# Editing a nanobody against a DUF86 domain-containing protein

The target was a DUF86 domain-containing protein from Lentisphaerota.

Target sequence: MNRDLDRIDHMLLSIEKILTITAVPYDEFMKSFEKQDAASLNFAILGEAAGRLSDEFRAGHPEIPWSSMIGMRNVLIHDYIKTDYRFIWEAAKKNLPSLKTELLKIRKSLS

Starting nanobody: QVQLVESGGGVVQAGGSLRLSCAASGSIRGIFLMAWYRQAPGNVRRLVAAIMVDFEPANYEDSVRGRFTISRDNAENTVSLQMNSLKPEDTAIYYCNVKKLKRDGRETENSWGQGTQVTVSS

Every structure and every change in binding described here was computed, not measured.

## CDR1 and its neighbouring loops

Step 1 made p.Gly30Lys/p.Phe32Trp/p.Leu101Arg/p.Arg106Lys in the starting binder, numbered sequentially along the chain. Gly30 had grazed target Ser67, Phe32 had rested on target Gly71 and Val75, and Leu101 on target Ser67 and Ile70. Arg106 had formed a salt bridge with target Glu48. By the model's reckoning, the variant was a far weaker binder than the parent, meaning the best design so far. It had no reliable bound structure, so the cause could not be traced.

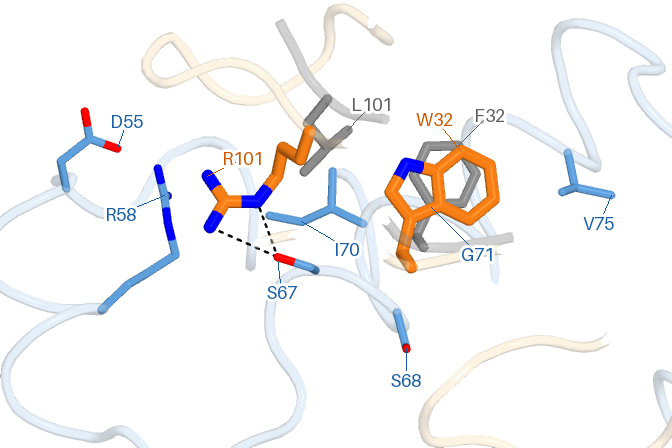
Edits p.Phe32Trp/p.Leu101Arg near target Ser67, Ile70, Gly71 and Val75, with old side chains gray, new ones orange and target residues blue. Here and below, any dashes link polar atoms that lie close in one sampled model; the text counts only contacts that most of the models share.

Step 2 made p.Phe32Thr alone, removing the ring that lay against target Gly71 and Val75. The edit was predicted to reduce affinity sharply, and the binder could not be placed with confidence. A helical glycine leaves a shallow hollow, which threonine was probably too small to cover.

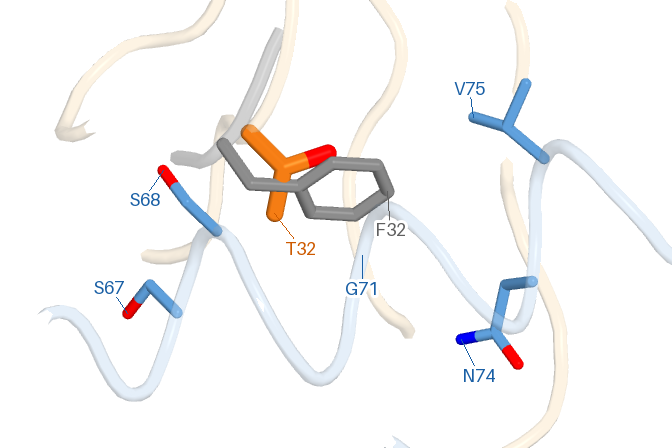
Edit p.Phe32Thr beside target Gly71 and Val75.

Step 3 made p.Phe32Val/p.Asp54Ser/p.Phe55Ile/p.Thr108Ser. Besides Phe32, this replaced Asp54 and Thr108, hydrogen-bonded to target Ser68 and Asn74 respectively, and Phe55, nestled among target Pro65, Ser68, Met69, Met72 and Asn95. With these edits installed, the binder was expected to be far inferior. No dependable complex emerged, perhaps because both aromatic rings were gone.

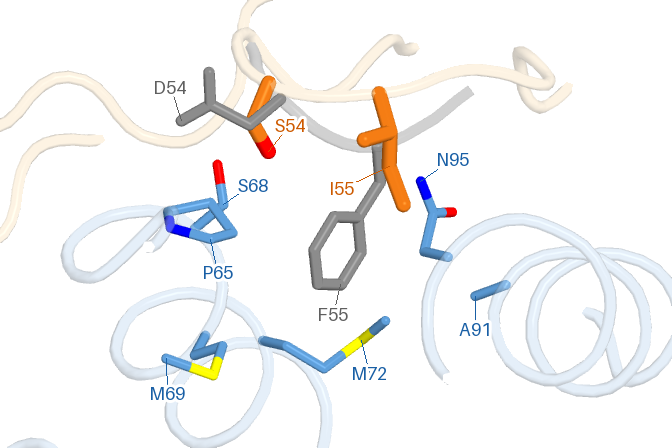
Edits p.Asp54Ser/p.Phe55Ile laid onto the parent's pose, near target Pro65, Ser68, Met69 and Met72.

Step 4 made p.Leu101His in CDR3, where leucine had touched target Ser67 and Ile70. Under this edit, predicted binding was worse. Histidine kept both contacts, while a backbone hydrogen bond to target Asn74 passed from binder Arg106 to Gly105. The contacts explained little, though a polar ring may have suited the target's isoleucine less well.

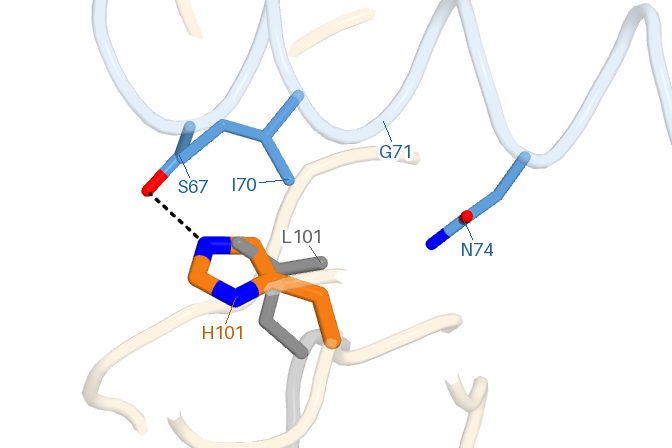
Edit p.Leu101His beside target Ser67 and Ile70.

## Hydrogen bonds around the target's central helix

Step 5 made p.Gly30Asn/p.Asp54Glu/p.Glu56Asp/p.Gly105Leu. Asp54 had engaged target Pro65 and Ser68, but the others had only brushed the target: Gly30 at Ser67, Glu56 at Lys94 and Asn95, and Gly105 at Ile70. Bearing these edits, the binder was predicted to bind more strongly, and it became the parent.

Glu54 preserved the old contacts, Asn30 hydrogen-bonded to target Ser67, and Asp56 made a backbone hydrogen bond to target Asn95. Leu105 lay against target Ile70 and made a backbone bond to target Arg73. Turning marginal positions into working contacts probably helped, though no single edit could be credited.

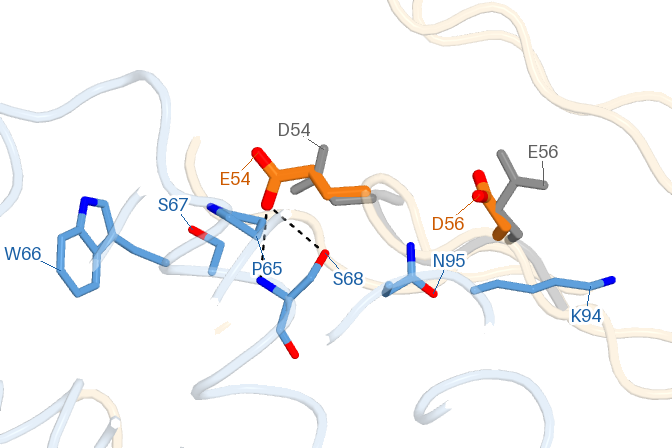
Edits p.Asp54Glu/p.Glu56Asp near target Pro65, Ser68, Lys94 and Asn95.

Step 6 made p.Thr108Asp in CDR3, where threonine had hydrogen-bonded to target Asn74. The model judged the variant a stronger binder than the parent, and the edit was carried forward. Asp108 both touched and hydrogen-bonded to target Asn74 and Tyr80, so its carboxylate probably accepted bonds from the amide and the phenol together. Binder Leu33 also reached target Val75, and Leu105 reached target Gly51.

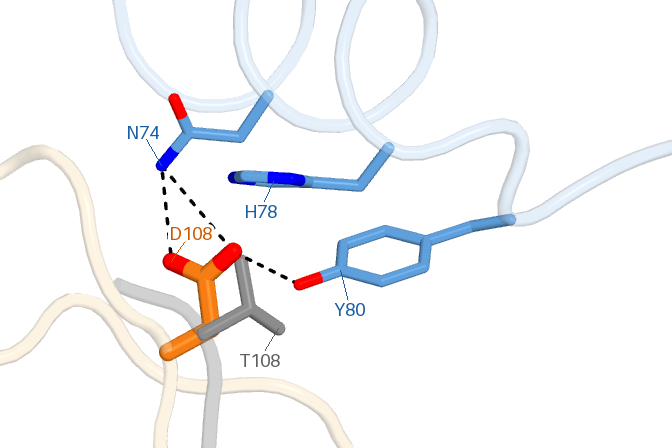
Edit p.Thr108Asp beside target Asn74, His78 and Tyr80.

Step 7 made p.Asn30Arg/p.Leu33Tyr/p.Val53Leu/p.Asp56Asn. Asn30 had bonded to target Ser67, Leu33 had leaned on target Val75 and Tyr80, Val53 had skimmed target Ser68, and Asp56 had met target Lys94 and Asn95. The set was computed to lower affinity greatly. Leu53 gained a backbone bond to target Ser68, but Arg30 and Asn56 hardly reached the target, and Tyr33 held no lasting contact. These scattered losses probably outweighed the gain.

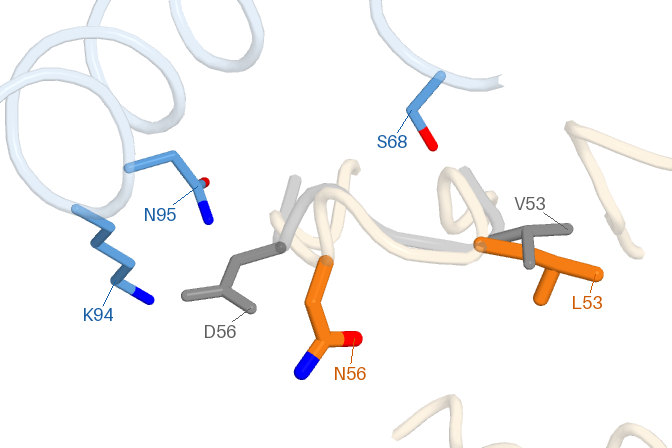
Edits p.Val53Leu/p.Asp56Asn near target Ser68, Lys94 and Asn95.

## CDR3 and the end of CDR2

Step 8 made p.Ala58Ser/p.Asp104Asn/p.Leu105Pro/p.Arg106Ser. Ala58 and Asp104 had made little or no contact. Leu105 had covered target Gly51 and Ile70, and Arg106 had paired with target Glu48. With these edits installed, the binder was predicted to be inferior. Backbone bonds to target Asn74 and His78 survived, but the salt bridge disappeared and Pro105 fell short of target Ile70. The lost hydrophobic contact was one plausible cause.

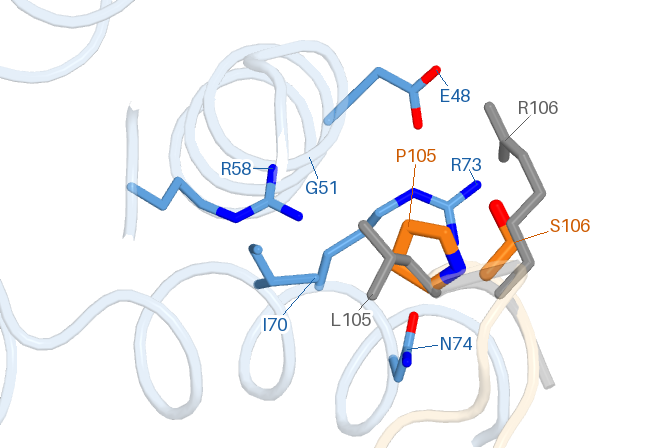
Edits p.Leu105Pro/p.Arg106Ser near target Glu48, Gly51, Ile70 and Asn74.

Step 9 made p.Ala58Asn/p.Asn59Thr/p.Leu101Val/p.Arg106Val. Next to the lightly engaged Ala58, Asn59 had touched target Ile81 and Phe87 and bonded to target Asp84. Leu101 had spanned target Ser67 and Ile70, with Arg106 at target Glu48. Under these edits, modelled binding was much worse. Thr59 kept the hydrogen bond, but Val101 missed target Ile70 and Val106 merely grazed target His78. The short, branched valines may have loosened CDR3's fit.

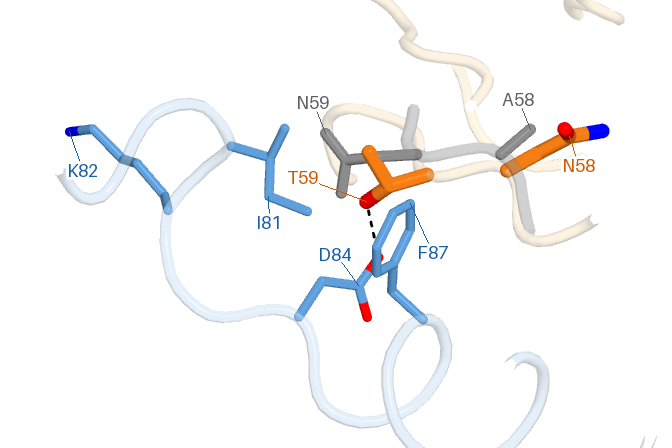
Edits p.Ala58Asn/p.Asn59Thr near target Ile81, Asp84 and Phe87.

## CDR2 and the target's methionine pocket

Step 10 made p.Phe55Leu/p.Pro57Tyr/p.Asn59Gln/p.Arg106Pro. Phe55 had filled the pocket at target Met69 and Met72, and Pro57 had sat on target Phe87 and Ala91. Asn59 and Arg106 had held target Asp84 and Glu48 respectively. Bearing these edits, the binder was expected to bind far less strongly. Leu55 touched neither methionine, Tyr57 took over the bond to target Asp84, Gln59 moved to target Lys82, and Pro106 made almost no contact. The pattern suggested that CDR2 had slid out of its seat.

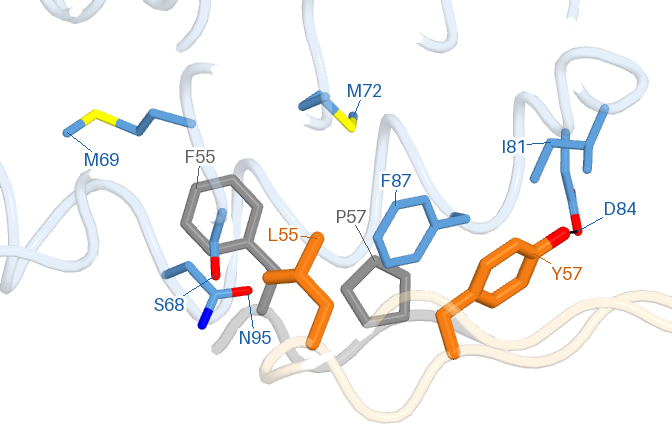
Edits p.Phe55Leu/p.Pro57Tyr near target Met69, Met72, Asp84 and Phe87.

Step 11 made p.Phe32Gly/p.Phe55Leu/p.Ala58Trp/p.Asp108Glu. Phe32 had covered target Gly71, Val75 and Tyr80, and Phe55 the methionines. Ala58 had skirted target Asp84 and Phe87, while Asp108 had bridged target Asn74 and Tyr80. By the model's estimate, this was a much weaker binder than the parent. It yielded no trustworthy pose, with the loss of both rings again a likely contributor.

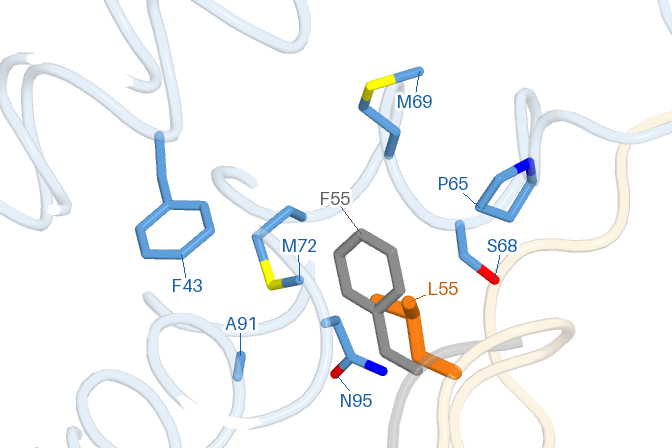
Edit p.Phe55Leu among target Pro65, Met69, Met72 and Asn95.

Step 12 made p.Leu33Trp/p.Phe55Tyr/p.Leu101Ile/p.Asp108Glu. On the target, Leu33 had touched Val75 and Tyr80, Phe55 the methionine pocket, Leu101 the Ser67 and Ile70 patch, and Asp108 the Asn74 and Tyr80 pair. The combination was predicted to cut affinity steeply. Glu108 kept both hydrogen bonds and Trp33 added target Ile81, but Tyr55 lost target Pro65 and Met69, and Ile101 traded target Ser67 for Gly71. The pocket may have accommodated a hydroxyl poorly, although that edit was not isolated.

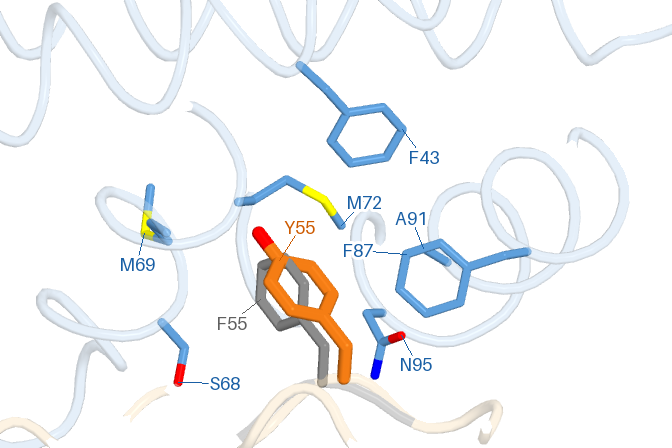
Edit p.Phe55Tyr among target Met69, Met72, Ala91 and Asn95.

## The charged edge beside CDR3

Step 13 made p.Arg106Asn. Arginine had paired with target Glu48 and made a backbone bond to target His78, but had also sat near the positive target Arg52 and Arg73. With asparagine installed, the binder was predicted to be roughly equivalent, and the parent was retained. Asn106 kept the backbone bond and hydrogen-bonded to target Arg73. Relief from repulsion may have offset the lost salt bridge.

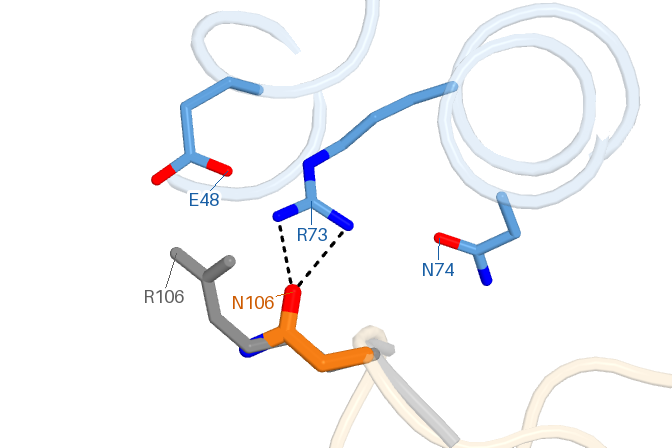
Edit p.Arg106Asn near target Glu48, Arg73 and Asn74.

Step 14 made p.Phe55His/p.Lys99Tyr/p.Arg106Asn/p.Asp108Met. Along with that arginine, it replaced Phe55 in the pocket, Lys99 against target Tyr80, and Asp108 between target Asn74 and Tyr80. Under these edits, computed binding was far worse, and the complex could not be modelled reliably. Because p.Arg106Asn had been tolerated alone, suspicion fell on the other three edits.

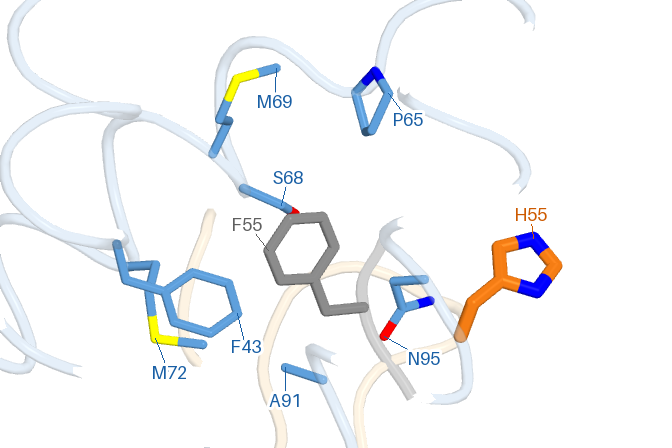
Edit p.Phe55His laid onto the parent's pose, among target Pro65, Met69 and Met72.

Step 15 made p.Arg106Gln, again removing the charge that faced target Glu48. Bearing glutamine, the binder was predicted to bind with about unchanged strength, and the edit was not kept. Only the backbone bond to target His78 remained, which supported the idea that a salt bridge flanked by like charges added little.

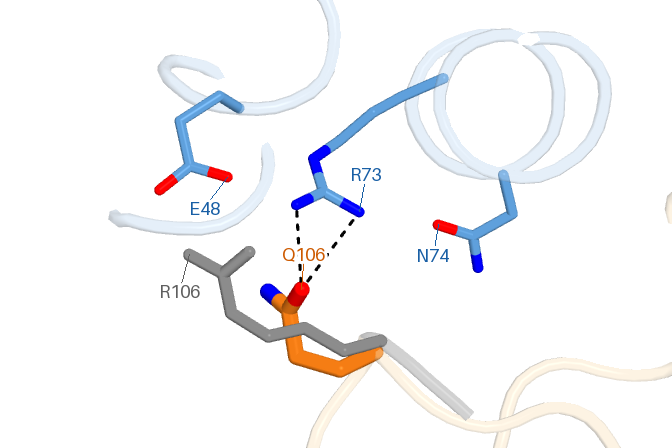
Edit p.Arg106Gln near target Glu48, Arg73 and Asn74.

## From target Phe87 back to the central helix

Step 16 made p.Pro57Thr/p.Asn59Thr/p.Lys102Gly/p.Asp104Asn. Pro57 had rested on target Phe87 and Ala91, and Asn59 had engaged target Ile81, Asp84 and Phe87. Binder Lys102 and Asp104 had no persistent contacts. The model rated the variant a stronger binder, and it became the parent.

Thr57 added target Glu90, and Thr59 pressed against target Asp84 while keeping its hydrogen bond. Binder Phe32 and Glu54 also gained contact with target Ser67. Threonine's methyl and hydroxyl may have suited this partly nonpolar, partly acidic surface. Gly102 and Asn104 still had no steady partners, but could have influenced the shape of CDR3.

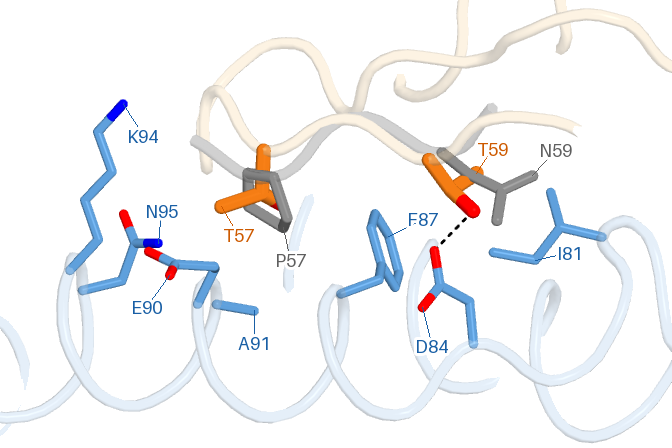
Edits p.Pro57Thr/p.Asn59Thr near target Ile81, Asp84, Phe87 and Glu90.

Step 17 made p.Val53Thr/p.Thr57Tyr/p.Thr59Val/p.Leu101Tyr. The threonines had flanked target Phe87, Val53 had brushed target Ser68, and Leu101 had lain on target Ser67 and Ile70. The set was predicted to reduce affinity greatly. Tyr101 kept its partners and Thr53 stayed marginal, but Tyr57 lost target Glu90 and Ala91, and Val59 lacked the hydroxyl for target Asp84. Binder Phe55 also left target Met69, so the bulk at position 57 may have displaced CDR2.

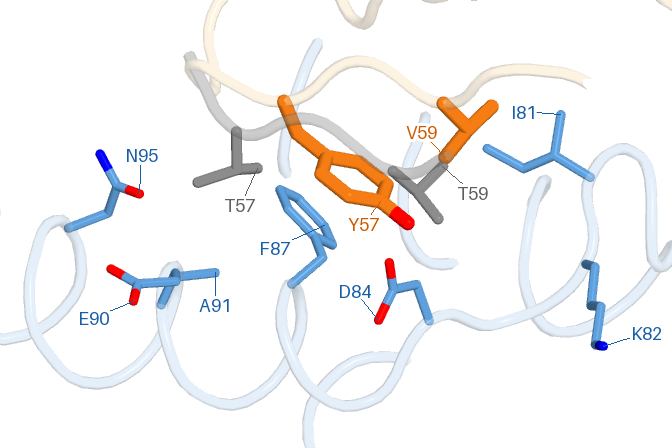
Edits p.Thr57Tyr/p.Thr59Val near target Ile81, Asp84, Phe87 and Ala91.

Step 18 made p.Ala58Val, where alanine had only just reached target Phe87. With valine installed, the binder was expected to be about equivalent, so the parent stayed. Val58 skimmed target Asp84, Phe87 and Glu90, apparently too lightly for its extra carbons to matter.

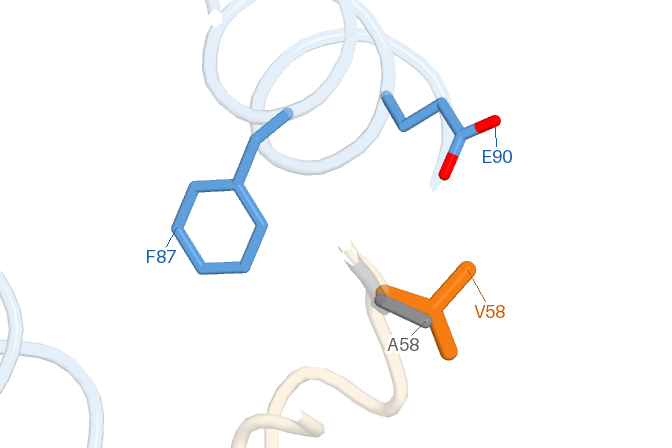
Edit p.Ala58Val beside target Phe87 and Glu90.

Step 19 made p.Phe32Leu/p.Met52Gln/p.Glu54Asp/p.Leu105Ile. Phe32 had covered the patch around target Gly71, and Met52 had touched target Ser68, Met72 and Phe87. Glu54 had bonded to target Ser67 and Ser68, and Leu105 had lain on target Gly51 and Ile70. Under these edits, predicted binding was far worse, and no credible pose was found. Aspartate had served at position 54 originally, so the lost ring or the polar Gln52 seemed likelier causes.

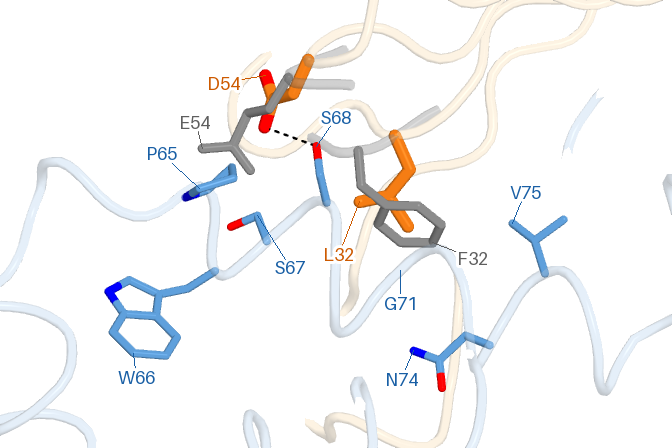
Edits p.Phe32Leu/p.Glu54Asp near target Ser67, Ser68, Gly71 and Val75.

## The whole interface

The best design came from step 16 and carried the edits of steps 5, 6 and 16. It was predicted to bind far better than the starting nanobody, with a confidently modelled interface.

Final nanobody: QVQLVESGGGVVQAGGSLRLSCAASGSIRNIFLMAWYRQAPGNVRRLVAAIMVEFDTATYEDSVRGRFTISRDNAENTVSLQMNSLKPEDTAIYYCNVKKLGRNLREDENSWGQGTQVTVSS

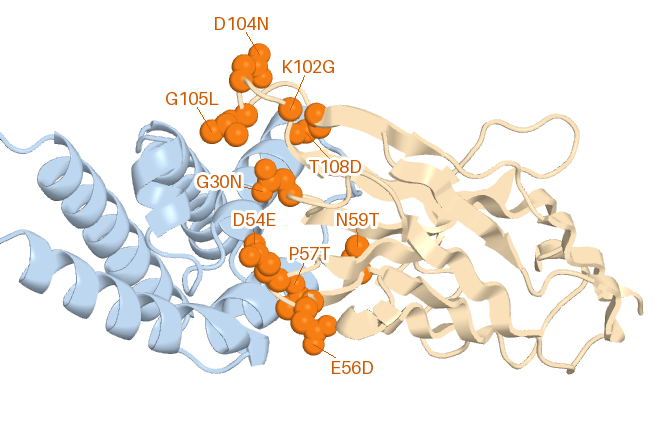
The final complex, with the target pale blue, the binder pale orange and side chains that differ from the start as orange spheres.

The predictions favored a binder built around two phenylalanines: Phe32 over target Gly71 and Val75, and Phe55 against target Met69 and Met72. Every variant that replaced either fared far worse, although only position 32 was tested alone. Nonpolar side chains supported them, with Met52 at target Met72 and Phe87, and Leu101 and Leu105 at target Ile70.

Around that core, the predictions favored polar residues with hydrogen-bond partners in reach. The clearest case was Asp108, between target Asn74 and Tyr80. Asn30 and Glu54 by target Ser67, Asp56 in a salt bridge with target Lys94, and the compact Thr57 and Thr59 by target Phe87 were supported only as parts of groups.

Binder position 106 tolerated asparagine or glutamine, and position 58 valine, without predicted gain. Beyond replacing either phenylalanine, the predictions argued against histidine at 101 and, less certainly, against tyrosine at 57 or edits that pulled CDR3 away from target Ile70.